# Antibody design against a clostridial UPF0033 domain-containing protein

Target sequence: MIWELISFGEICPLPLLKAIEKYKKMEKGDVLKIVVDHSCSLKNIQEYFLKLNCSVEIDEVLNGVWEIYIKK

Starting antibody Fv, numbered sequentially along each chain: VH: EVQLVESGGGLVKPGGSLRLSCAASGFTFSDAEMNWVRQAPGKGLEWVGRIESKSSGSPTDYAAPVKGRFTISRDDSKNTLYLQMNSLKSEDTAVYYCTTIEEDEEEDIIYSYWGQGTLVTVSS VL: QSVLTQPPSVSGAPGQRVTISCTGSSSNPRRLGNVYWYQQLPGTAPKLIIYGIDKRASGVPDRFSASKSGPSASLAITGLQAEDEADYYCQSNRFKDGIGWVFGTGTKVTVL

Folding the sequences together gives this model.
């Protein structure tokens, strides 16, 4: 199952906190797609989920807009 | 100790079919995501597909070159992973490995296990 | 469709340092998430040596290290030894068009 979080115009730590809340509801093998437009959010989301040994893919889809994929 | 043992490889003509098996032991097979990876002679590693754990409903994903021709399944009562290969082409010639990654959450360590592979040759 | 590009070969004398690059494909080269590294000795199955970005797998000596910067990852082997002669592959995860793995093109390390 793919979960989505779109977080334009939001600054740290709000996108991370929302991502954590959705992640808790996910089942093993689900993927969370997060869209952010602030580099601080990209960094703290990546750091948090890498510490959990989650599989993470990052794609800059437009200049200054990132998609982050996290598999539980 | 963890073991993965592939079998079912052999010589097959183009357009033919073959079914590979991967016998697993030493871990809780039903909890594991299982992957197939192939390696053509003298070439690099190529991911073929995956099947997720039983508790996740065992969804599958495939690499583009094999999608629609290959089917991954699992029999958790027999601790066995399968790869059904149909409409085989010469470019499917490879050693096929089954592989899994296990996480030890207490030690924060990831383990990777691979079988020794089984050779599939597709030739006229 | 995605490709991780590695140099076909690198070489070094015993005791030297070699590095292997792993760069995302030209179609989407912007960032890498997790990067895994595998060692494949001749005639054997691959063995995981690095996971996450830079974590060594169990039993892997500390002369193996890895890093990532933007679209590129790098594996370094210091104190090169004869037993390090092998093929090395990077691997990343892809989720955009289904869940999967992408392997690098592979690098042969030669010990002179």
């Amino acid at each position: 199952m793919i979960w989505e979080l779109i977080s334009f115009g939001e600054i740290c730590p709000l996108p991370l906190l929302k991502a954590i809340e959705k992640y808790k509801k996910m089942e093993k093998g689900d993927v969370l797609k997060i869209v952010v437009d602030h580099s601080c959010s990209l960094k703290n989301i990546q750091e948090y989920f890498l510490k959990l040994n989650c599989s993470v893919e990052i794609d800059e889809v437009l200049n200054g807009v990132w998609e982050i994929y996290i598999k539980k | 100790e963890v073991q993965l043992v592939e079998s079912g490889g052999g010589l097959v003509k183009p357009g033919g079919s073959l079914r590979l098996s991967c016998a697993a032991s030493g871990f809780t097979f039903s909890d594991a995501e299982m992957n197939w990876v192939r390696q053509a002679p003298g070439k690099g590693l190529e991911w073929v597909g995956r099947i997720e754990s039983k508790s996740s409903g065992s969804p599958t994903d495939y690499a583009a070159p094999v999608k629609g021709r290959f089917t991954i399944s699992r029999d958790d009562s027999k601790n066995t992973l399968y790869l059904q290969m149909n409409s085989l082409k010469s470019e499917d010639t490879a050693v096929y490995y089954c592989t899994t990654i296990e996480e030890d959450e207490e030690e924060d360590i990831i383990y990777s296990y691979w079988g020794q592979g089984t050779l599939v040759t597709v030739s006229s | 469709q995605s490709v991780l590009t590695q140099p076909p070969s690198v070489s070094g004398a015993p005791g030297q340092r070699v590095t292997i690059s792993c760069t995302g494909s030209s179609s989407n080269p912007r960032r890498l998430g997790n990067v895994y590294w595998y060692q494949q000795l001749p005639g054997t199955a691959p063995k995981l040596i690095i996971y996450g970005i830079d974590k060594r797998a169990s039993g892997v000596p500390d002369r193996f290290s890895a890093s990532k910067s933007g679209p590129s990852a790098s594996l370094a082997i210091t104190g090169l030894q004869a037993e390090d002669e092998a093929d090395y592959y990077c691997q990343s995860n892809r989720f955009k068009d289904g869940i999967g793995w992408v392997f690098g093109t592979g690098t042969k390390v030669t010990v002179l």

All structures and effects on binding described here are computed, not measured.

## The heavy chain near target K71 and light CDR-L2

The first candidate combines heavy R50Q with light Y51R and I53K, and it is predicted to bind far more weakly than the start. Heavy R50 sits near the like charge of target K71, light Y51 grazes target N53, and light I53 rests against target L50. The variant has no reliable pose. Replacing a hydrophobic partner of that leucine with lysine may cost more than any relief of repulsion gains.

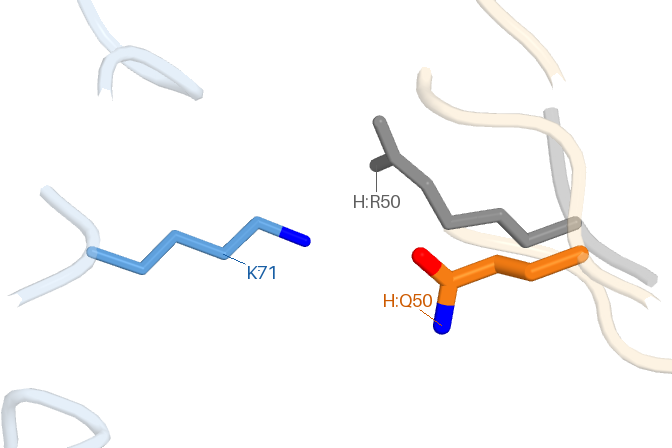
Heavy R50Q near target K71, with the old side chain in gray, the new one in orange and target residues in blue. Only one of the repeated predictions is pictured each time, with dashes for its possible hydrogen bonds; the text follows the consensus of the predictions, so the two can differ.

## The light loops along target C54 to E57

Light N34G, R94P and G100S together come out far behind in the prediction. Light N34 lies against target L50 and S55 and hydrogen-bonds to the backbone of target C54 and V56, while light R94 only brushes target E57 and light G100 has no stable contact. With no dependable pose, the cause is uncertain, but glycine removes the bonding side chain and proline may distort CDR-L3.

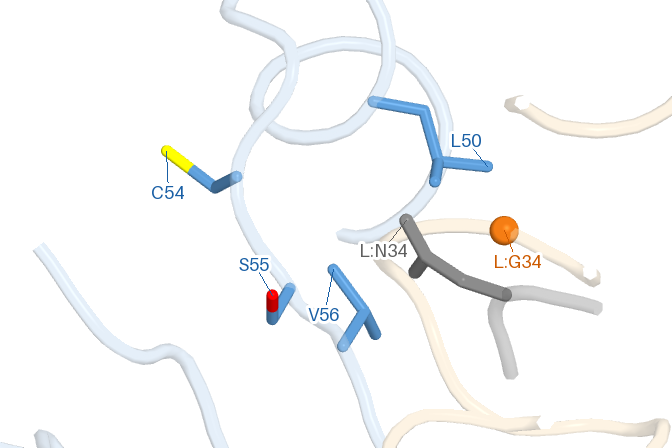
Light N34G, laid onto the earlier pose, with target L50, C54, S55 and V56.

A candidate carrying heavy D31S with light N28D and I99G is predicted to bind worse, and its placement is unclear. In the starting design, heavy D31 bonds to target K28 through its backbone, light N28 is at the fringe of target D59, and light I99 covers target V31 and K71. Losing that cover, or bringing two aspartates together, could explain the drop.

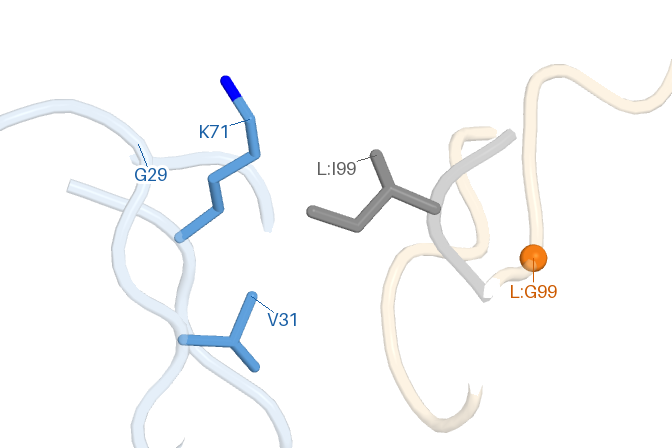
Light I99G, laid onto the earlier pose, with target G29, V31 and K71.

Heavy D108N with light N34S is predicted to bind better. Heavy N108 keeps the hydrogen bond to target N53 without the charge. Light S34 gives up the contacts with target L50 and S55 but retains the bonds to the target's C54 and V56 backbone. Light Y36 and K68 gain bonds to target S55 and Q46, although light F95 loses target V56 and light I99 loses its packing. The smaller serine may let neighbouring polar groups approach, but neither edit is isolated. Both enter the working design.

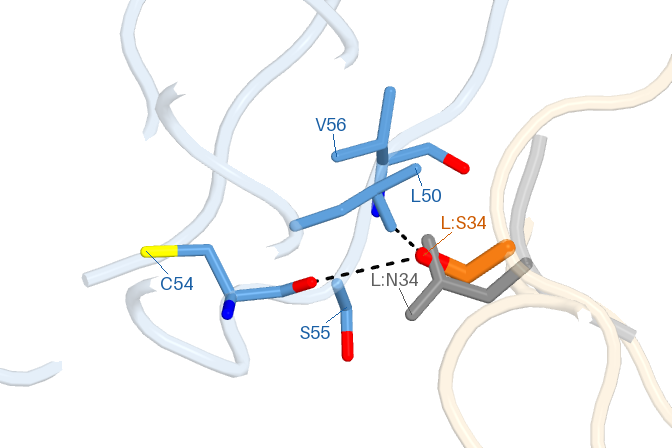
Light N34S with target L50, C54, S55 and V56.

With heavy R50D and light G33V, binding is predicted to be far worse and no trustworthy pose emerges. Aspartate might seem a good match for target K71, but heavy E33 and E52 already pair with that lysine in the starting design, so another acid could crowd them. Light G33 skims target V56, E57 and I58, where valine may not fit.

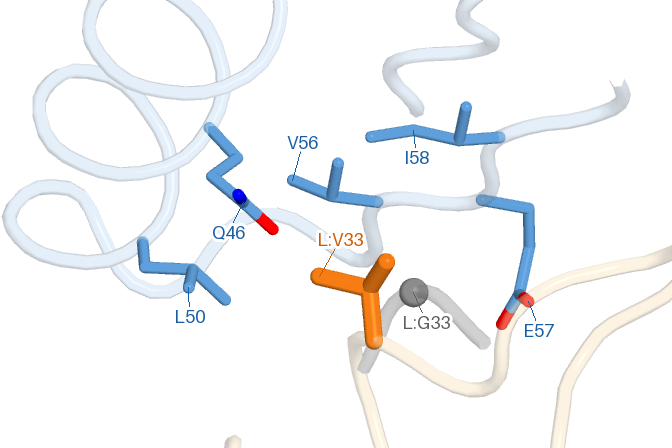
Light G33V with target Q46, L50, V56, E57 and I58.

The next candidate, light G33Y, Y51R and I53L, falls far behind the working design in the prediction. It cannot be placed with confidence. Leucine preserves the hydrophobic character facing target L50, so the likelier problems are a large ring beside the target's V56 to I58 strand and the loss of the tyrosine near target N53.

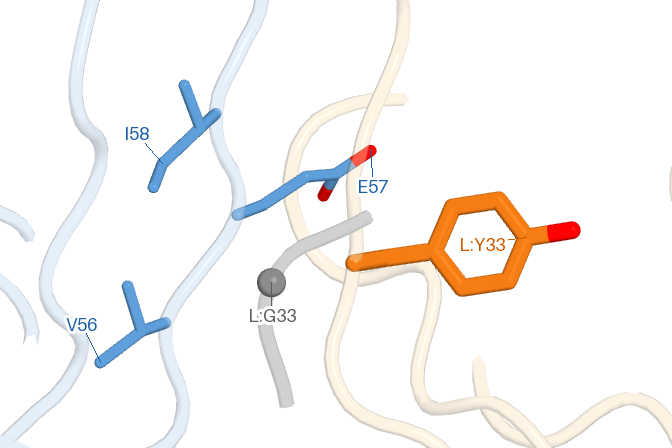
Light G33Y with target V56, E57 and I58.

## CDR-L3 on the target's sheet and CDR-H3 at target N53

Light N93L and K96M are predicted to weaken binding. Light L93 still touches target S55 but cannot hydrogen-bond to it as asparagine does. Light K96 forms salt bridges with target D59 and E67, lies against target Y69 and bonds to target E57 through its backbone, whereas methionine merely grazes E57. Light R94 also loses its salt bridge to that glutamate. Light I99 regains its packing, which apparently cannot make up for the lost polar contacts on this acidic patch.

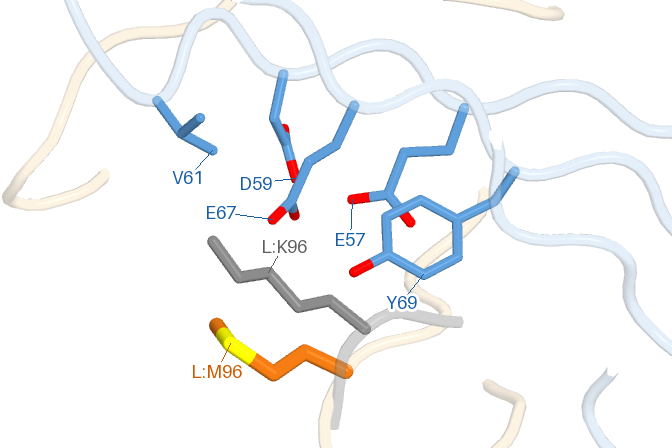
Light K96M with target E57, D59, V61, E67 and Y69.

Heavy N108I with I110V comes out behind in the prediction. Both positions still meet target N53: valine packs there as isoleucine does, but heavy I108 can bond only through its backbone. Heavy E103 loses its hydrogen bond to the same asparagine, which suggests that this target residue prefers polar partners.

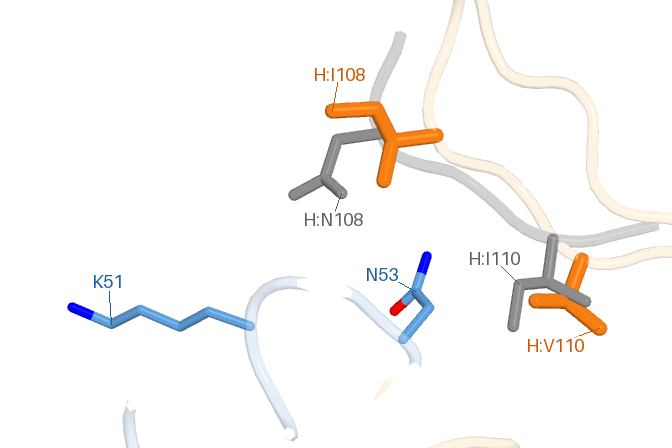
Heavy N108I and I110V with target K51 and N53.

For light R31L and F95L, the prediction is tighter binding. Light L31 stays against target I58 but no longer reaches target L42. Light L95 trades target V31 for V56, keeping the contacts with target S55, E57, Y69 and K71 and its backbone bond to E57. Heavy N108 and light K55 gain bonds to the backbone of target K51, while light S34 and Y36 lose theirs to target C54 and S55. The more compact side chains may seat the loops better, and the pair joins the working design.

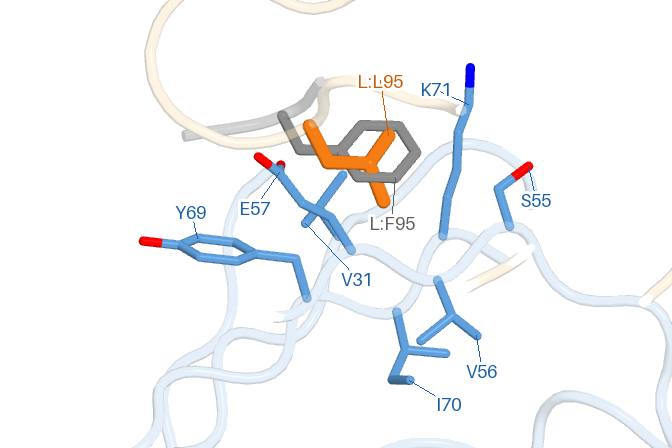
Light F95L with target V31, S55, V56, E57, Y69, I70 and K71.

## Where the target's helix meets its strand

Heavy N108L with light S34T and Y51A is predicted to bind much more weakly, leaving no reliable pose. In the working design, heavy N108 bonds to target K51 and N53, light Y51 leans on target N53, and light S34 bonds to the backbone of target V56. Leucine and alanine would strip away much of the support around target N53, and threonine's extra methyl may crowd the strand.

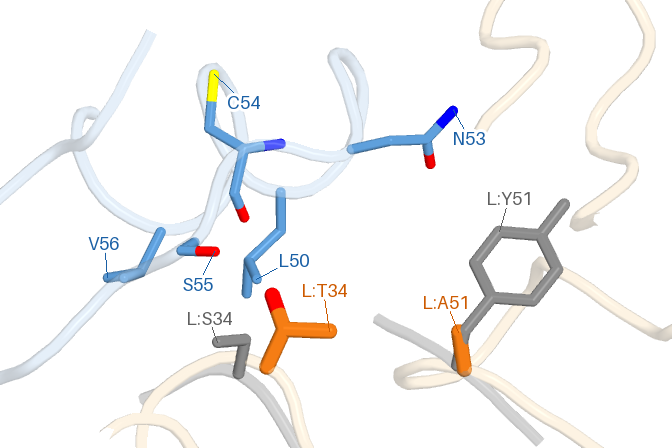
Light S34T and Y51A, laid onto the earlier pose, with target L50, N53, C54, S55 and V56.

Light G33E and K55Y put the next candidate far behind in the prediction. Light E33 gains a bond to the backbone of target I58. Light Y55 lies on target L50 and K51 and bonds to the backbone of target E47, replacing the lysine's bonds to target K51 and N53. New salt bridges and a light Y36 bond to target N53 appear, but heavy N108 loses its bonds and light L31 leaves target I58. The added contacts seem to come at the expense of more useful ones.

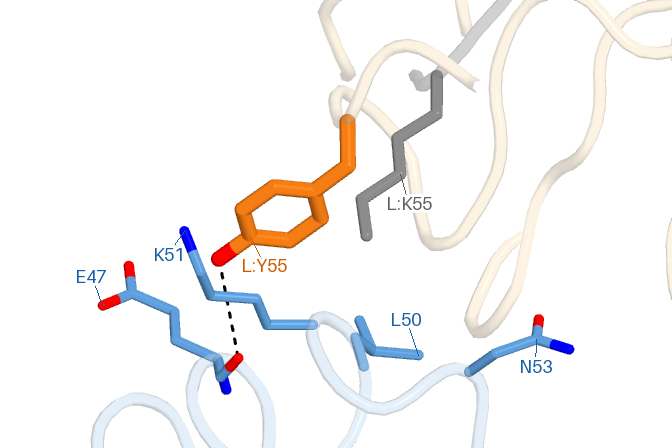
Light K55Y with target E47, L50, K51 and N53.

Predicted binding is far worse with light G33Y, Y51N and G52P, and the complex has no well-defined pose. Light G33 only just reaches target V56 and I58, as light G52 does target L50. Such slight contacts need not mean spare room, since glycine may be what allows the close approach or the loop's shape. The tyrosine against target N53 is lost as well.

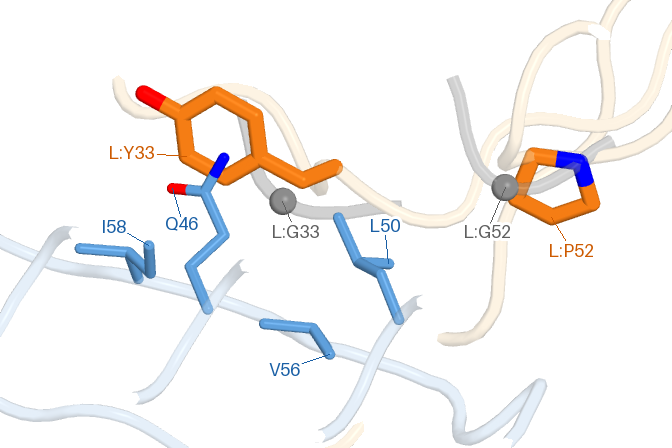
Light G33Y and G52P with target Q46, L50, V56 and I58.

## CDR-L1 and CDR-L3 across the target's strands

Heavy D104E with light L95F, which restores the original phenylalanine, is predicted to bind worse. The ring recovers target V31 and gives up V56. The bonds from light S34 and Y36 to target C54 and S55 return, but light K55 loses its bond to target K51 and light N93 its packing against target S55. Neither acid at heavy 104 makes a stable contact, so the result points toward leucine as the better fit at light 95.

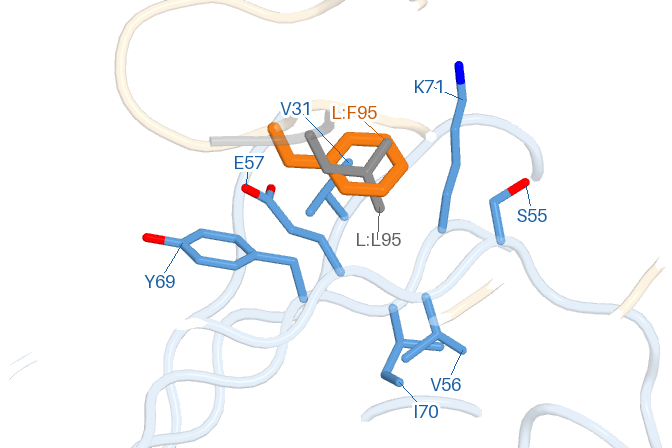
Light L95F with target V31, S55, V56, E57, Y69, I70 and K71.

Heavy I109V with light P29S and G100S is predicted to bind far more tightly. Light P29 has no lasting contact, whereas serine sits against target E60 and bonds to its backbone, including a backbone-to-backbone bond. Unlike proline, serine has a backbone NH to donate, and it may extend the pairing of CDR-L1 along the target strand. Heavy 109 still only grazes target N53, and light 100 remains out of steady contact. Heavy E52 and light I99 gain packing with target G29 and V31, while light K96 loses its salt bridge to target D59. P29S offers the clearest explanation, though it is not tested alone. All three edits pass into the working design.

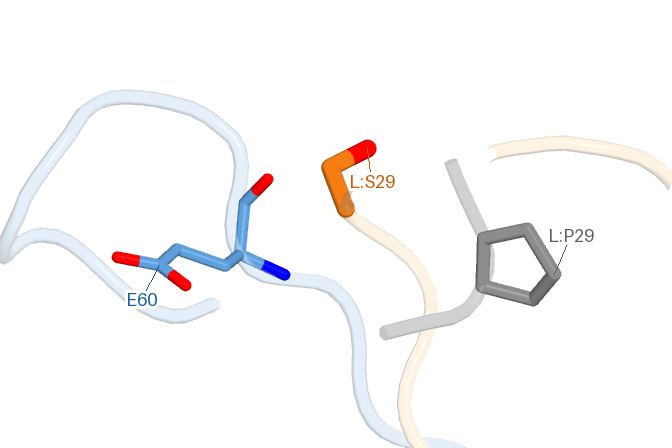
Light P29S with target E60, the old binder laid onto the new pose.

The prediction places heavy D31W with light G52I and K96F far behind, without a credible pose. Phenylalanine cannot keep the salt bridge from light K96 to target E67. The other edits add bulk where heavy D31 bonds to target K28 and where light G52 skirts target L50, so any of the three could be responsible.

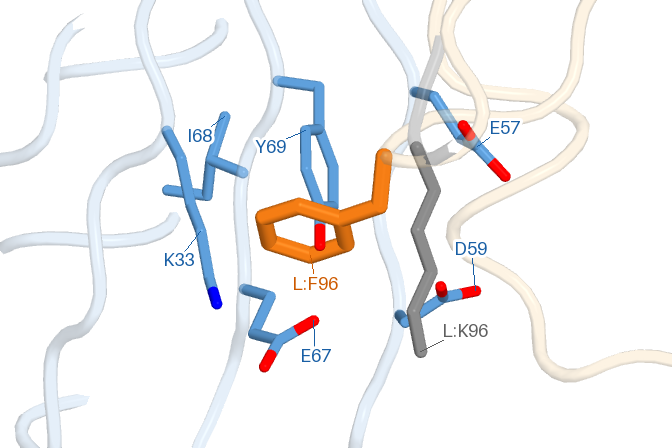
Light K96F, laid onto the earlier pose, with target K33, E57, D59, E67, I68 and Y69.

Heavy V109I with light L31I and S34N is predicted to bind about as well as the working design, which stays unchanged. Light I31 still rests on target I58, and light N34 touches target S55 and bonds to the backbone of target V56, but both positions lose their backbone-to-backbone bonds. Heavy I109 has no steady contact, and heavy E52 gains a salt bridge to target K28. These conservative edits appear tolerated, or their effects cancel.

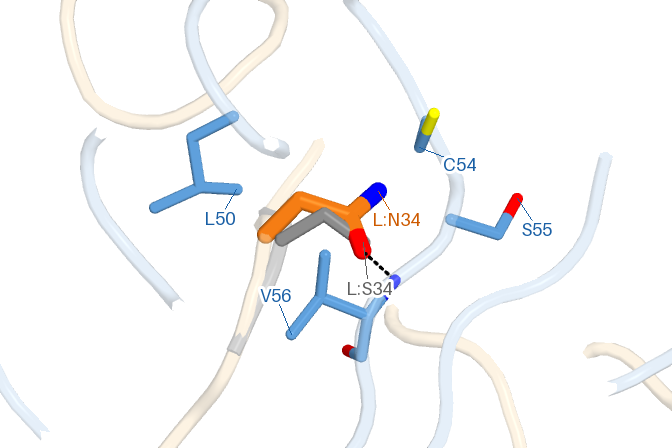
Light S34N with target L50, C54, S55 and V56.

Light G33I, S34F and K96W are predicted to bind much worse, and no convincing pose is found. The first two put bulky groups where glycine and serine run close to target V56, probably obstructing the backbone pairing. Tryptophan also removes the positive charge facing target E67.

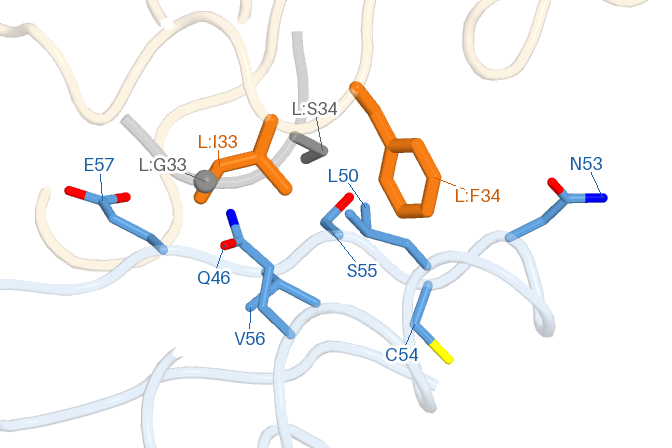
Light S34F and G33I with target Q46, L50, N53, C54, S55, V56 and E57.

## The loop around target K28

Heavy S56W with light Y51T and I99D comes out far behind in the prediction. Heavy W56 lies against target D30 in place of serine's bond to the backbone of target K28, and light T51 loses the slight contact with target N53. Light D99 gains a salt bridge to target K71 but leaves target V31. Although light S34 regains its bond to target C54, heavy E52 loses target G29 and light K96 its salt bridge to target E67. An extra charge pair seems insufficient to offset these losses.

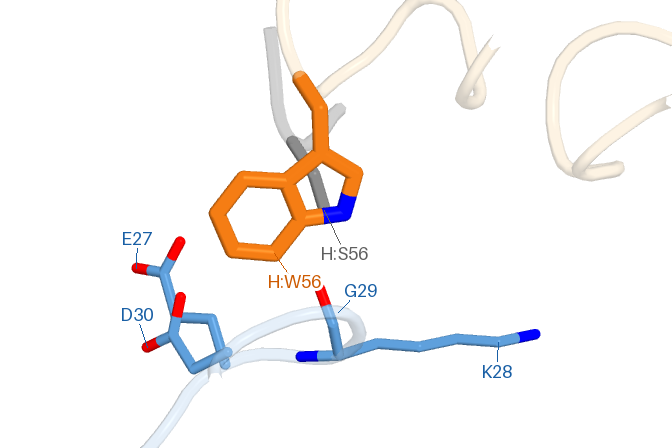
Heavy S56W with target E27, K28, G29 and D30.

## What the target wants from a binder

The best design carries heavy D108N and I109V with light P29S, R31L, N34S, F95L and G100S. It is predicted to bind far better than the start, with a confidently modelled interface.

Final sequence: VH: EVQLVESGGGLVKPGGSLRLSCAASGFTFSDAEMNWVRQAPGKGLEWVGRIESKSSGSPTDYAAPVKGRFTISRDDSKNTLYLQMNSLKSEDTAVYYCTTIEEDEEENVIYSYWGQGTLVTVSS VL: QSVLTQPPSVSGAPGQRVTISCTGSSSNSRLLGSVYWYQQLPGTAPKLIIYGIDKRASGVPDRFSASKSGPSASLAITGLQAEDEADYYCQSNRLKDGISWVFGTGTKVTVL

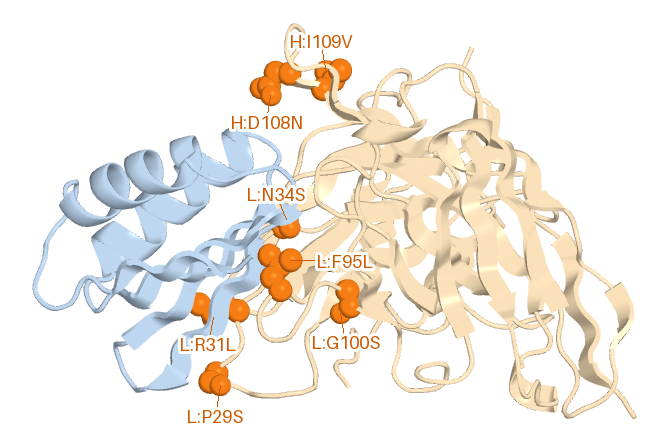
The final complex, with the target in pale blue, the binder in pale orange and side chains that differ from the start as orange spheres.

The predictions favor a CDR-L1 that pairs with the target's backbone, through light S34 at V56, light L31 at I58 and light S29 at E60. Light 34 suits serine or asparagine, and light 31 an aliphatic side chain. On the sheet, they favor leucine at light 95, isoleucine at light 99 against target V31 and K71, and asparagine at light 93 for target S55.

The target's acidic E57, D59 and E67 are matched by light R30, R94 and K96, and its K71 by heavy E33 and E52. Target N53 favors hydrogen bonds from heavy E103, heavy N108 and light K55, with heavy I110 alongside. Light I53 covers target L50, and heavy D31 and S56 hold target K28.

The predictions argue against enlarging light G33 or G52, replacing light Y51 or heavy R50, and exchanging light K96 or heavy N108 for hydrophobic residues. Every candidate with such an edit is predicted to bind worse, although each carries other edits too, so the individual causes remain inferences.